Minibinder design against a Bacillota phosphoesterase

The target was a phosphoesterase from Bacillota, possibly a single domain of the protein.

Target sequence: MKILVISDTHGAIHEIVKVIENMEKPQLILHLGDYVEDGEKIEKETGIKVEMVRGNGDFFNKRYEDDKVLEIEGKRIFMTHGHRYGVRHGVLNLLYRAEELKADIVLYGHTHVPMITKDAGIFVMNPGSPTHPRGFYKSKTYGIINIKDTIDMTIEKIKF

Starting binder: QRSELLKVLQKAYEQGYPIESIEDLSDEQLIHILKQLAQQFKFLATSESLQKDEDYTEEDRELYKKEHEKFLRLYKKFKAEQ

In silico complex, binder last:
């Protein structure tokens, strides 16, 4: 199953929609917040199902959850924006929560810094931001997850 | 231990790493930030998809590898002193 992971679009979806239109179609899109309205517009424009969680910029939106656990191909995916776990101060609290939830994968955003790692048997991804990159690698990015017999993850740069 | 740890992390923050004020964090949290920095630079040094980026140079890869090794060494040092 091919999954596209996006976070921190901050009101700008044109480039990521163009990427989606020109790629092999993902079966699911996960939007990690800031802003959930962007996820709604992406779903409408692409016709691809978008699962969403609220970011810190979505505080007043009562229609979506802060955290979500999905089960896909027998894997548990914990998705969160991460702001409630203080991810700007490291991911230790996030990892404790992921362990409590028995997650195979934890997805977070908020920092705009792309990363893939594995910690305590849990795959960890931050897809970065397709609009407002931060950190040492300052390129617009998104994540791809492929789940079959194994879990495969990549971070991809948005090209102009 | 803690004062040295705070100095190391403050220097990383001043160099533009997106880790905010750390004064109220536990020693465990501070040490884990070193692990996270090591993991971040390992990802940057080893990602095949990012290495296809024409703007990603051999100098960038060597820098990320050096930073990974530095933060891994610091993590191991402070972890052992715990």
């Amino acid at each position: 199953m091919k999954i596209l992971v996006i976070s921190d679009t901050h009101g700008a979806i044109h480039e990521i929609v163009k990427v989606i239109e020109n790629m092999e179609k993902p079966q699911l899109i996960l939007h990690l917040g800031d802003y959930v309205e962007d996820g709604e517009k992406i779903e409408k424009e692409t016709g691809i199902k978008v699962e969403m969680v609220r970011g810190n910029g979505d505080f007043f939106n009562k229609r979506y959850e802060d955290d979500k656990v999905l089960e896909i191909e027998g894997k548990r995916i914990f998705m969160t924006h991460g702001h409630r776990y203080g991810v700007r101060h490291g991911v230790l609290n996030l990892l404790y929560r992921a362990e409590e939830l028995k997650a195979d994968i934890v997805l977070y955003g908020h920092t705009h810094v792309p990363m893939i790692t594995k910690d305590a048997g849990i795959f960890v991804m931050n897809p970065g931001s397709p609009t407002h990159p931060r950190g040492f690698y300052k390129s617009k990015t998104y994540g791809i997850i492929n789940i079959k017999d194994t879990i495969d993850m990549t971070i991809e740069k948005i090209k102009f | 231990q803690r004062s040295e740890l705070l100095k190391v992390l403050q220097k990383a923050y001043e160099q533009g790493y997106p880790i905010e004020s750390i004064e109220d964090l536990s020693d465990e949290q501070l040490i884990h930030i070193l692990k996270q920095l090591a993991q971040q630079f390992k990802f940057l040094a080893t990602s095949e998809s990012l290495q296809k980026d024409e703007d990603y140079t051999e100098e960038d890869r060597e820098l990320y590898k050096k930073e990974h090794e530095k933060f891994l060494r610091l993590y191991k040092k402070f972890k052992a002193e715990q």

All structures and binding outcomes here were computed rather than measured.

The first mutant changed Gln29 to Trp and Phe43 to Val. It was predicted to bind far less tightly than the template, meaning the best design so far, initially the starting binder. Both positions lay in the binder's second helix. Gln29 had only grazed the target's Leu92 and Asn93, whereas Phe43 had rested against its Pro114, Met115, Ile116 and Ile155. Valine may be too small for that hydrophobic patch, but the mutant had no reliable pose with which to check this.

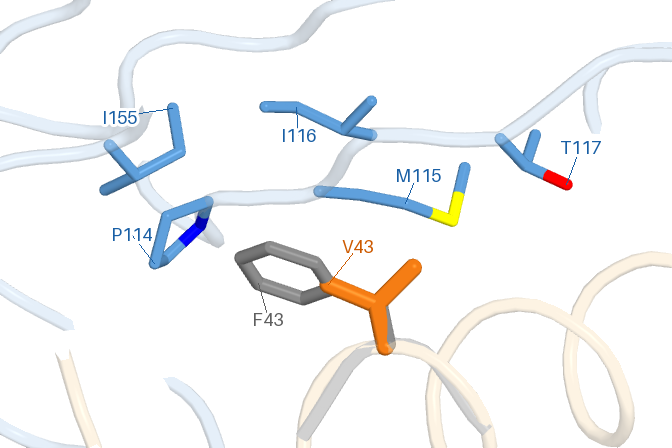
Phe43 to Val, laid onto the template's pose near target Pro114, Met115, Ile116 and Ile155, with the old side chain gray, the new one orange and target residues blue. The close-ups each come from a single predicted structure, whose polar contacts are dashed; the discussion ignores those that don't recur across predictions.

Were the binder to take on Lys35 to Phe and Asp53 to Glu, the expected result would be a loss of binding. Phenylalanine, in the second helix, could not keep the lysine's salt bridge to the target's Asp119, and the binder's Gln39 also lost its hold on Asp119 and Thr117. In a binder loop, Asp53 had hydrogen-bonded to the target's Tyr137 and formed a salt bridge with its Lys157. The longer glutamate still touched Lys157, but paired with the target's Lys159 and gave up the hydrogen bond.

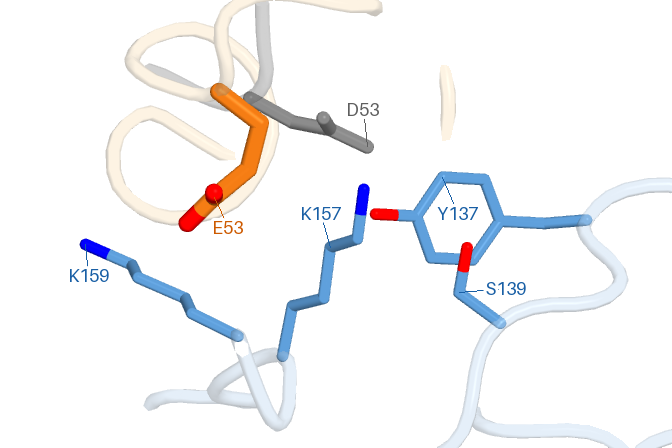
Asp53 to Glu, with target Tyr137, Lys157 and Lys159.

The predicted effect of Gln39 to Tyr and Phe41 to Tyr, both in the second helix, was a reduction in binding. Tyr39 stayed against the target's Thr117 but lacked the glutamine's hydrogen bond to its Asp119. Tyr41 met the target's Phe136 much as phenylalanine had, while the binder's Gln36 lost contact with the target's Val91. The missing hydrogen bond was a plausible cause, though the added hydroxyl at position 41 could have contributed.

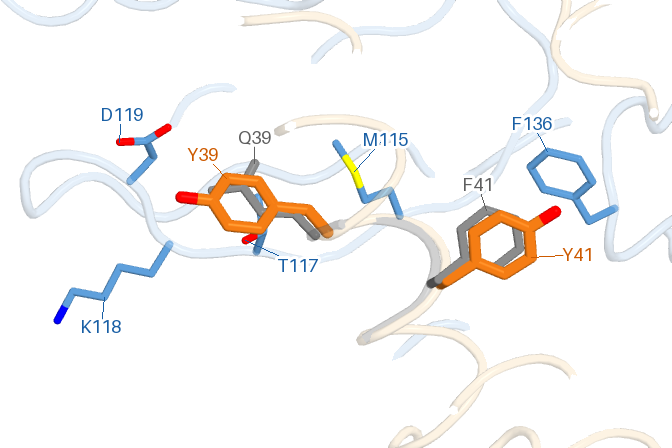
Gln39 to Tyr and Phe41 to Tyr, with target Thr117, Asp119 and Phe136.

Engineered into the template, Phe43 to Met and Asp53 to Glu greatly loosened modelled binding. Methionine reached the target's Pro114, Met115 and Ile116 but missed Ile155. Glu53 repeated its earlier behavior, and the binder's Gln39 again lost its hydrogen bond to the target's Asp119. This was a larger setback than the other Glu53 mutant, suggesting that a flexible hydrophobic chain was a poor substitute for the broad ring at position 43.

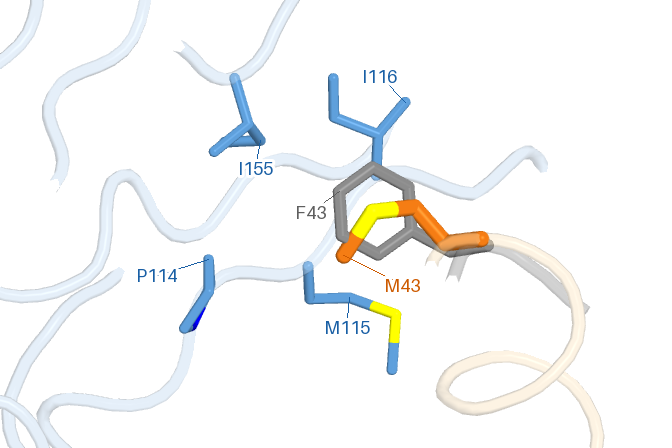
Phe43 to Met, with target Pro114, Met115, Ile116 and Ile155.

Ile33 to Val and Phe43 to His seemed to leave predicted affinity far lower. Ile33, in the second helix, had leaned on the target's His89, and valine offered less reach. Histidine kept a ring at position 43, but a smaller, polar one that probably suited the hydrophobic patch poorly. No dependable pose emerged, so the new contacts were unknown.

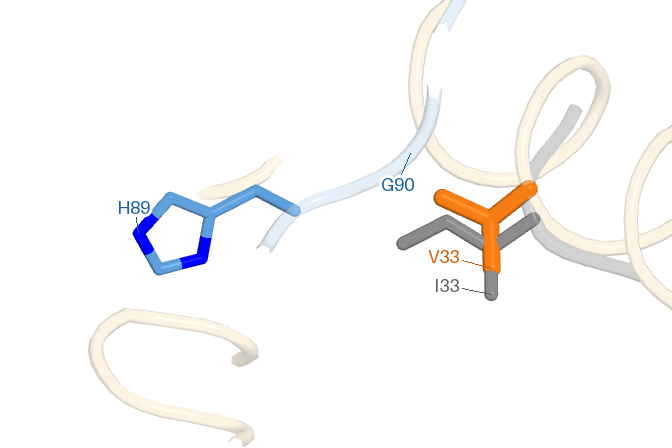
Ile33 to Val, laid onto the template's pose near target His89 and Gly90.

The computed outcome of Gln36 to Arg and Phe41 to Leu was a large loss of binding. Gln36, in the second helix, had nestled against the target's Gly90, Val91 and Met115 and hydrogen-bonded to the Val91 backbone. A long, charged arginine might not fit there, and leucine removed the aromatic ring that had met the target's Phe136. With the pose uncertain, both explanations remained guesses.

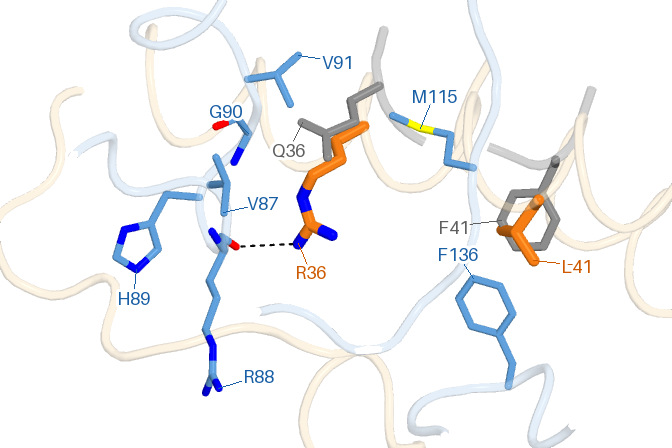
Gln36 to Arg and Phe41 to Leu, with target Gly90, Val91, Met115 and Phe136.

The mutant carrying Glu20 to Lys and Phe41 to Gln was expected to bind less tightly than the template. Reversing the charge at loop position 20 removed a salt bridge to the target's Arg88, although a backbone hydrogen bond to its His89 appeared. The polar Gln41 scarcely reached the target's Phe136. Elsewhere, the binder's Gln36 gained a hydrogen bond to the target's Tyr108, while Gln40 lost one to the backbone of the target's Pro114.

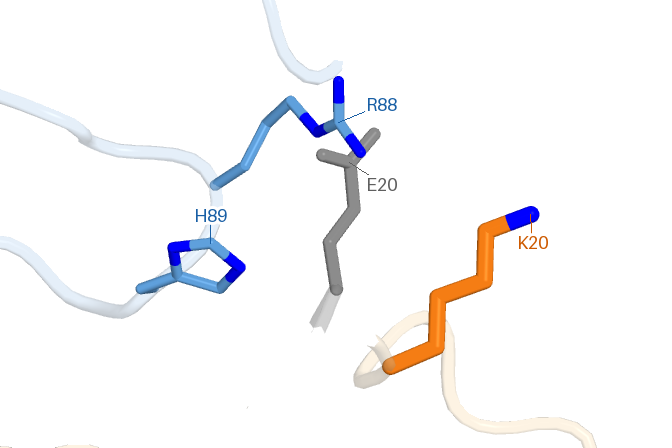
Glu20 to Lys, with target Arg88 and His89.

Were Asp53 changed to Asn and Tyr64 to Arg, the predicted result would be weaker binding. Asparagine matched aspartate in size but had no charge, and it kept neither the salt bridge to the target's Lys157 nor the hydrogen bond to its Tyr137. Arg64, in the fourth helix, packed against that Tyr137, which the original tyrosine had only brushed. The new contact apparently did not make up for the lost ones.

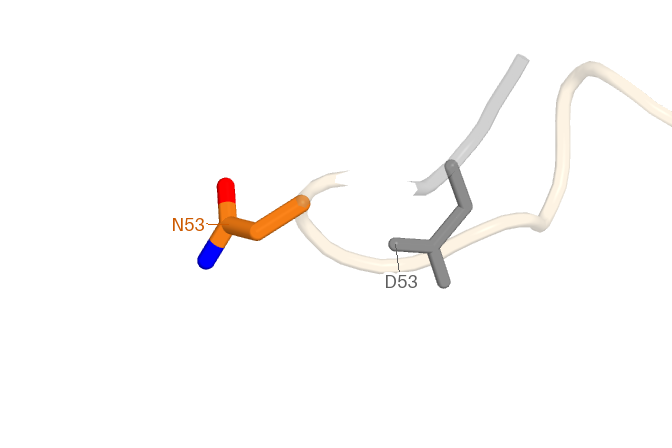
Asp53 to Asn, with the old binder laid onto the new pose and no target residue near enough to draw.

The modelled effect of Gln36 to Tyr and Phe43 to Val was a steep reduction in binding. As with the earlier Val43 mutant, no trustworthy pose was found. A bulky tyrosine might have crowded the glutamine's place beside the target's Gly90 and Val91, but the shrunken side chain at position 43 could have been enough by itself.

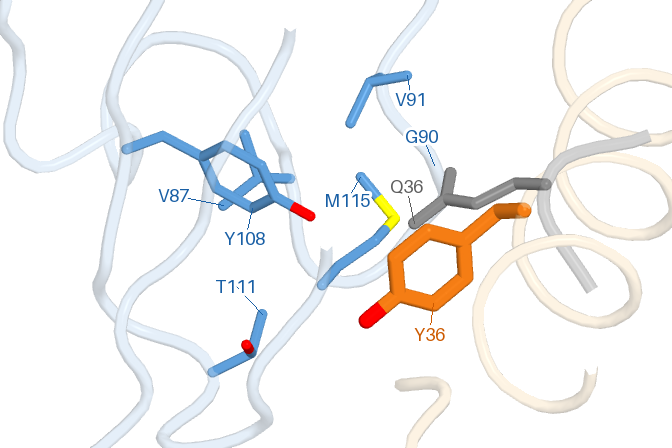
Gln36 to Tyr, with target Gly90, Val91, Tyr108 and Met115.

Introduced together, Val8 to Ala and Ile33 to Met tightened predicted binding, and this mutant became the template. Position 8, in the first helix, had no lasting target contact in either form. Met33 lay against the target's His89 as isoleucine had, and the binder's Tyr17 newly met the target's Val113. The unbranched methionine may have let the binder settle more closely, though the two changes were never separated.

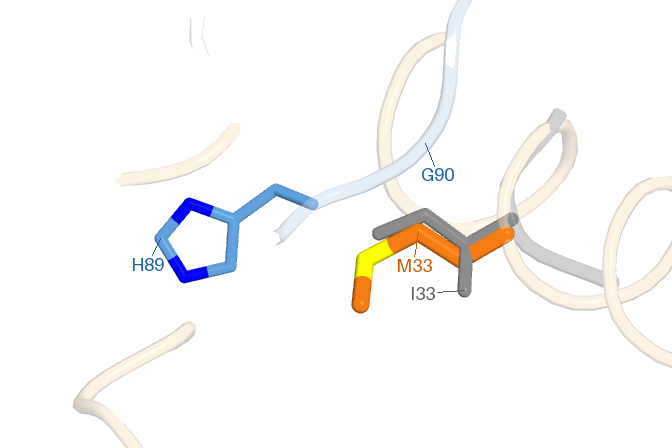
Ile33 to Met, with target His89 and Gly90.

Ser21 to Gly and Gln40 to Asn appeared to leave computed affinity higher, and both were carried into the template. Loop position 21 made only glancing contact with the target's His89 before and after, but the neighboring Glu20 gained a backbone hydrogen bond to that histidine, perhaps helped by glycine's flexibility. In the second helix, the shorter Asn40 kept the hydrogen bond to the backbone of the target's Pro114 and shifted its packing from the target's Phe136 to Met115.

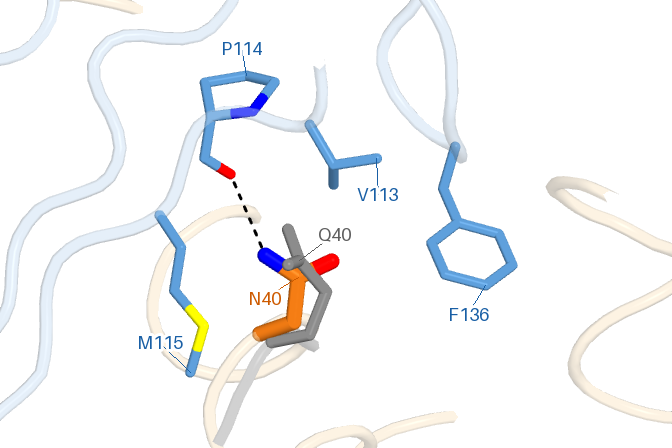
Gln40 to Asn, with target Pro114, Met115 and Phe136.

The predicted outcome of Leu5 to Ile and Asp55 to Glu was essentially no change in binding, so the template stood. Position 5, in the first helix, stayed clear of the target, and in its loop Glu55 preserved the salt bridge to the target's Lys157. The binder's Gln15, Tyr17 and Pro18 gained contacts while His32 and Gln36 lost some, shifts that may have cancelled out.

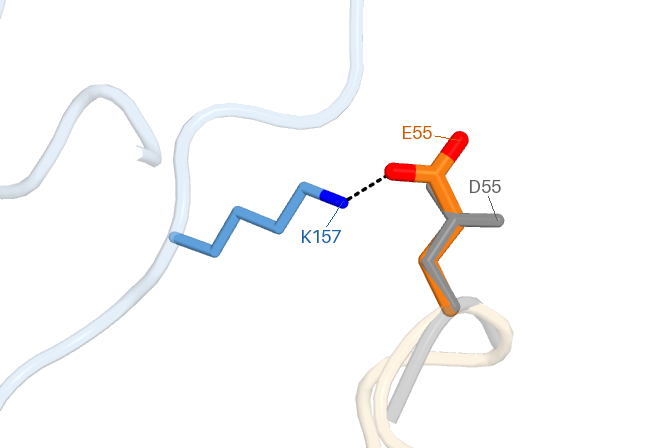
Asp55 to Glu, with target Lys157.

The mutant with Leu6 to Ile and Gln51 to Arg was expected to bind less tightly than the template. Neither position, in the first and third helices respectively, held a steady target contact before or after. The binder's Tyr64 lost a hydrogen bond to the backbone of the target's Phe136, but the contacts offered no clear explanation.

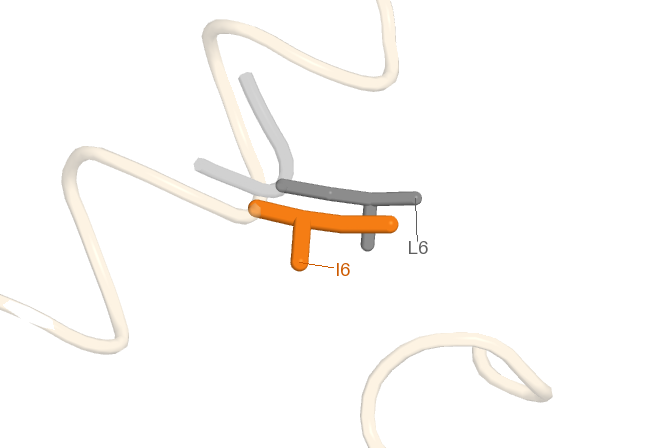
Leu6 to Ile, with no target residue near enough to draw.

Were the template to take on Glu28 to Ser and Asp55 to Leu, a large loss of binding would be predicted. Glu28, in the second helix, had packed against the target's Leu92 and hydrogen-bonded to its Tyr96, and the short serine did neither. Leu55 could not form the salt bridge to the target's Lys157. Since glutamate had been tolerated there, charge probably mattered more than length. The binder's His32 and Tyr64 also lost contacts.

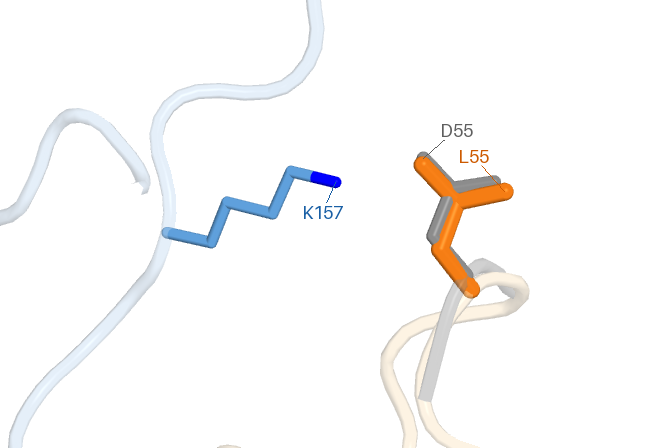
Asp55 to Leu, with target Lys157.

The computed effect of Glu28 to Met and Gln39 to Met was a reduction in binding. Methionine had comparable length but lacked the polar ends that had hydrogen-bonded to the target's Tyr96 and Asp119, respectively. Packing faded too, leaving only light contact with the target's Leu92, Met115 and Thr117. Those hydrogen bonds may have been holding the side chains in place.

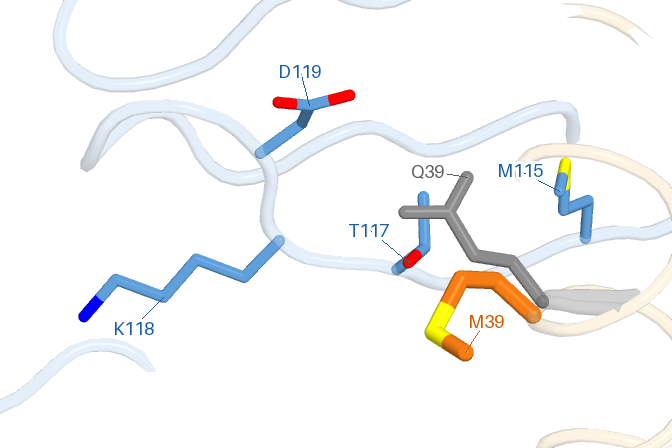
Gln39 to Met, with target Met115, Thr117 and Asp119.

Built into the template, Gly16 to Gln and Leu25 to His tightened predicted binding, and both were kept. Gly16, at the end of the first helix, had hardly touched the target. Gln16 packed against the target's Gly135 and Phe136 and formed a backbone-to-backbone hydrogen bond with Gly135. In the following loop, His25 retained leucine's contact with the target's His89. The binder's Gln15 also reached Phe136, and Tyr17 gained packing and a backbone hydrogen bond at the target's Arg88. This wider contact probably outweighed the loss of Tyr64's hydrogen bond.

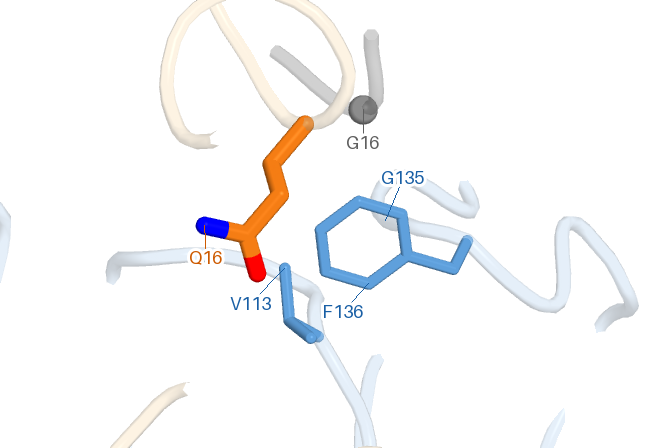
Gly16 to Gln, with target Val113, Gly135 and Phe136.

That mutant was the best design overall, with a confidently modelled interface and far better predicted binding than the start. It carried Val8 to Ala, Gly16 to Gln, Ser21 to Gly, Leu25 to His, Ile33 to Met and Gln40 to Asn.

Final binder: QRSELLKALQKAYEQQYPIEGIEDHSDEQLIHMLKQLAQNFKFLATSESLQKDEDYTEEDRELYKKEHEKFLRLYKKFKAEQ

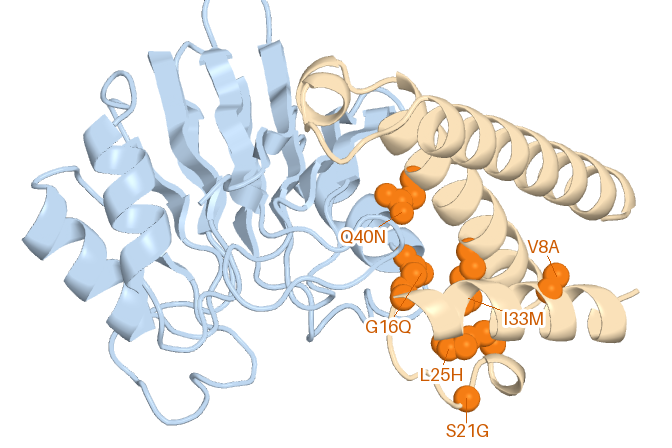
The final complex, with the target pale blue, the binder pale orange and side chains that differ from the start as orange spheres.

Because changes always came in pairs, each preference is an inference. The predictions favored a second helix with Phe43 on the target's Pro114, Met115, Ile116 and Ile155, Phe41 against its Phe136, and Gln36 beside its Val91. They favored polar partners around that core: Glu28 for the target's Tyr96, Lys35 and Gln39 for its Asp119, Asp53 for its Tyr137 and Lys157, and either acidic residue at 55 for Lys157. Gains came with Met33 and His25 against the target's His89, a flexible Gly21, a compact Asn40, and Gln16 at the target's Gly135 and Phe136. The predictions argued against smaller, more flexible or polar replacements for Phe43, bulky residues at 36, a positive charge at 20, and giving up the surrounding hydrogen bonds and salt bridges for hydrophobic side chains.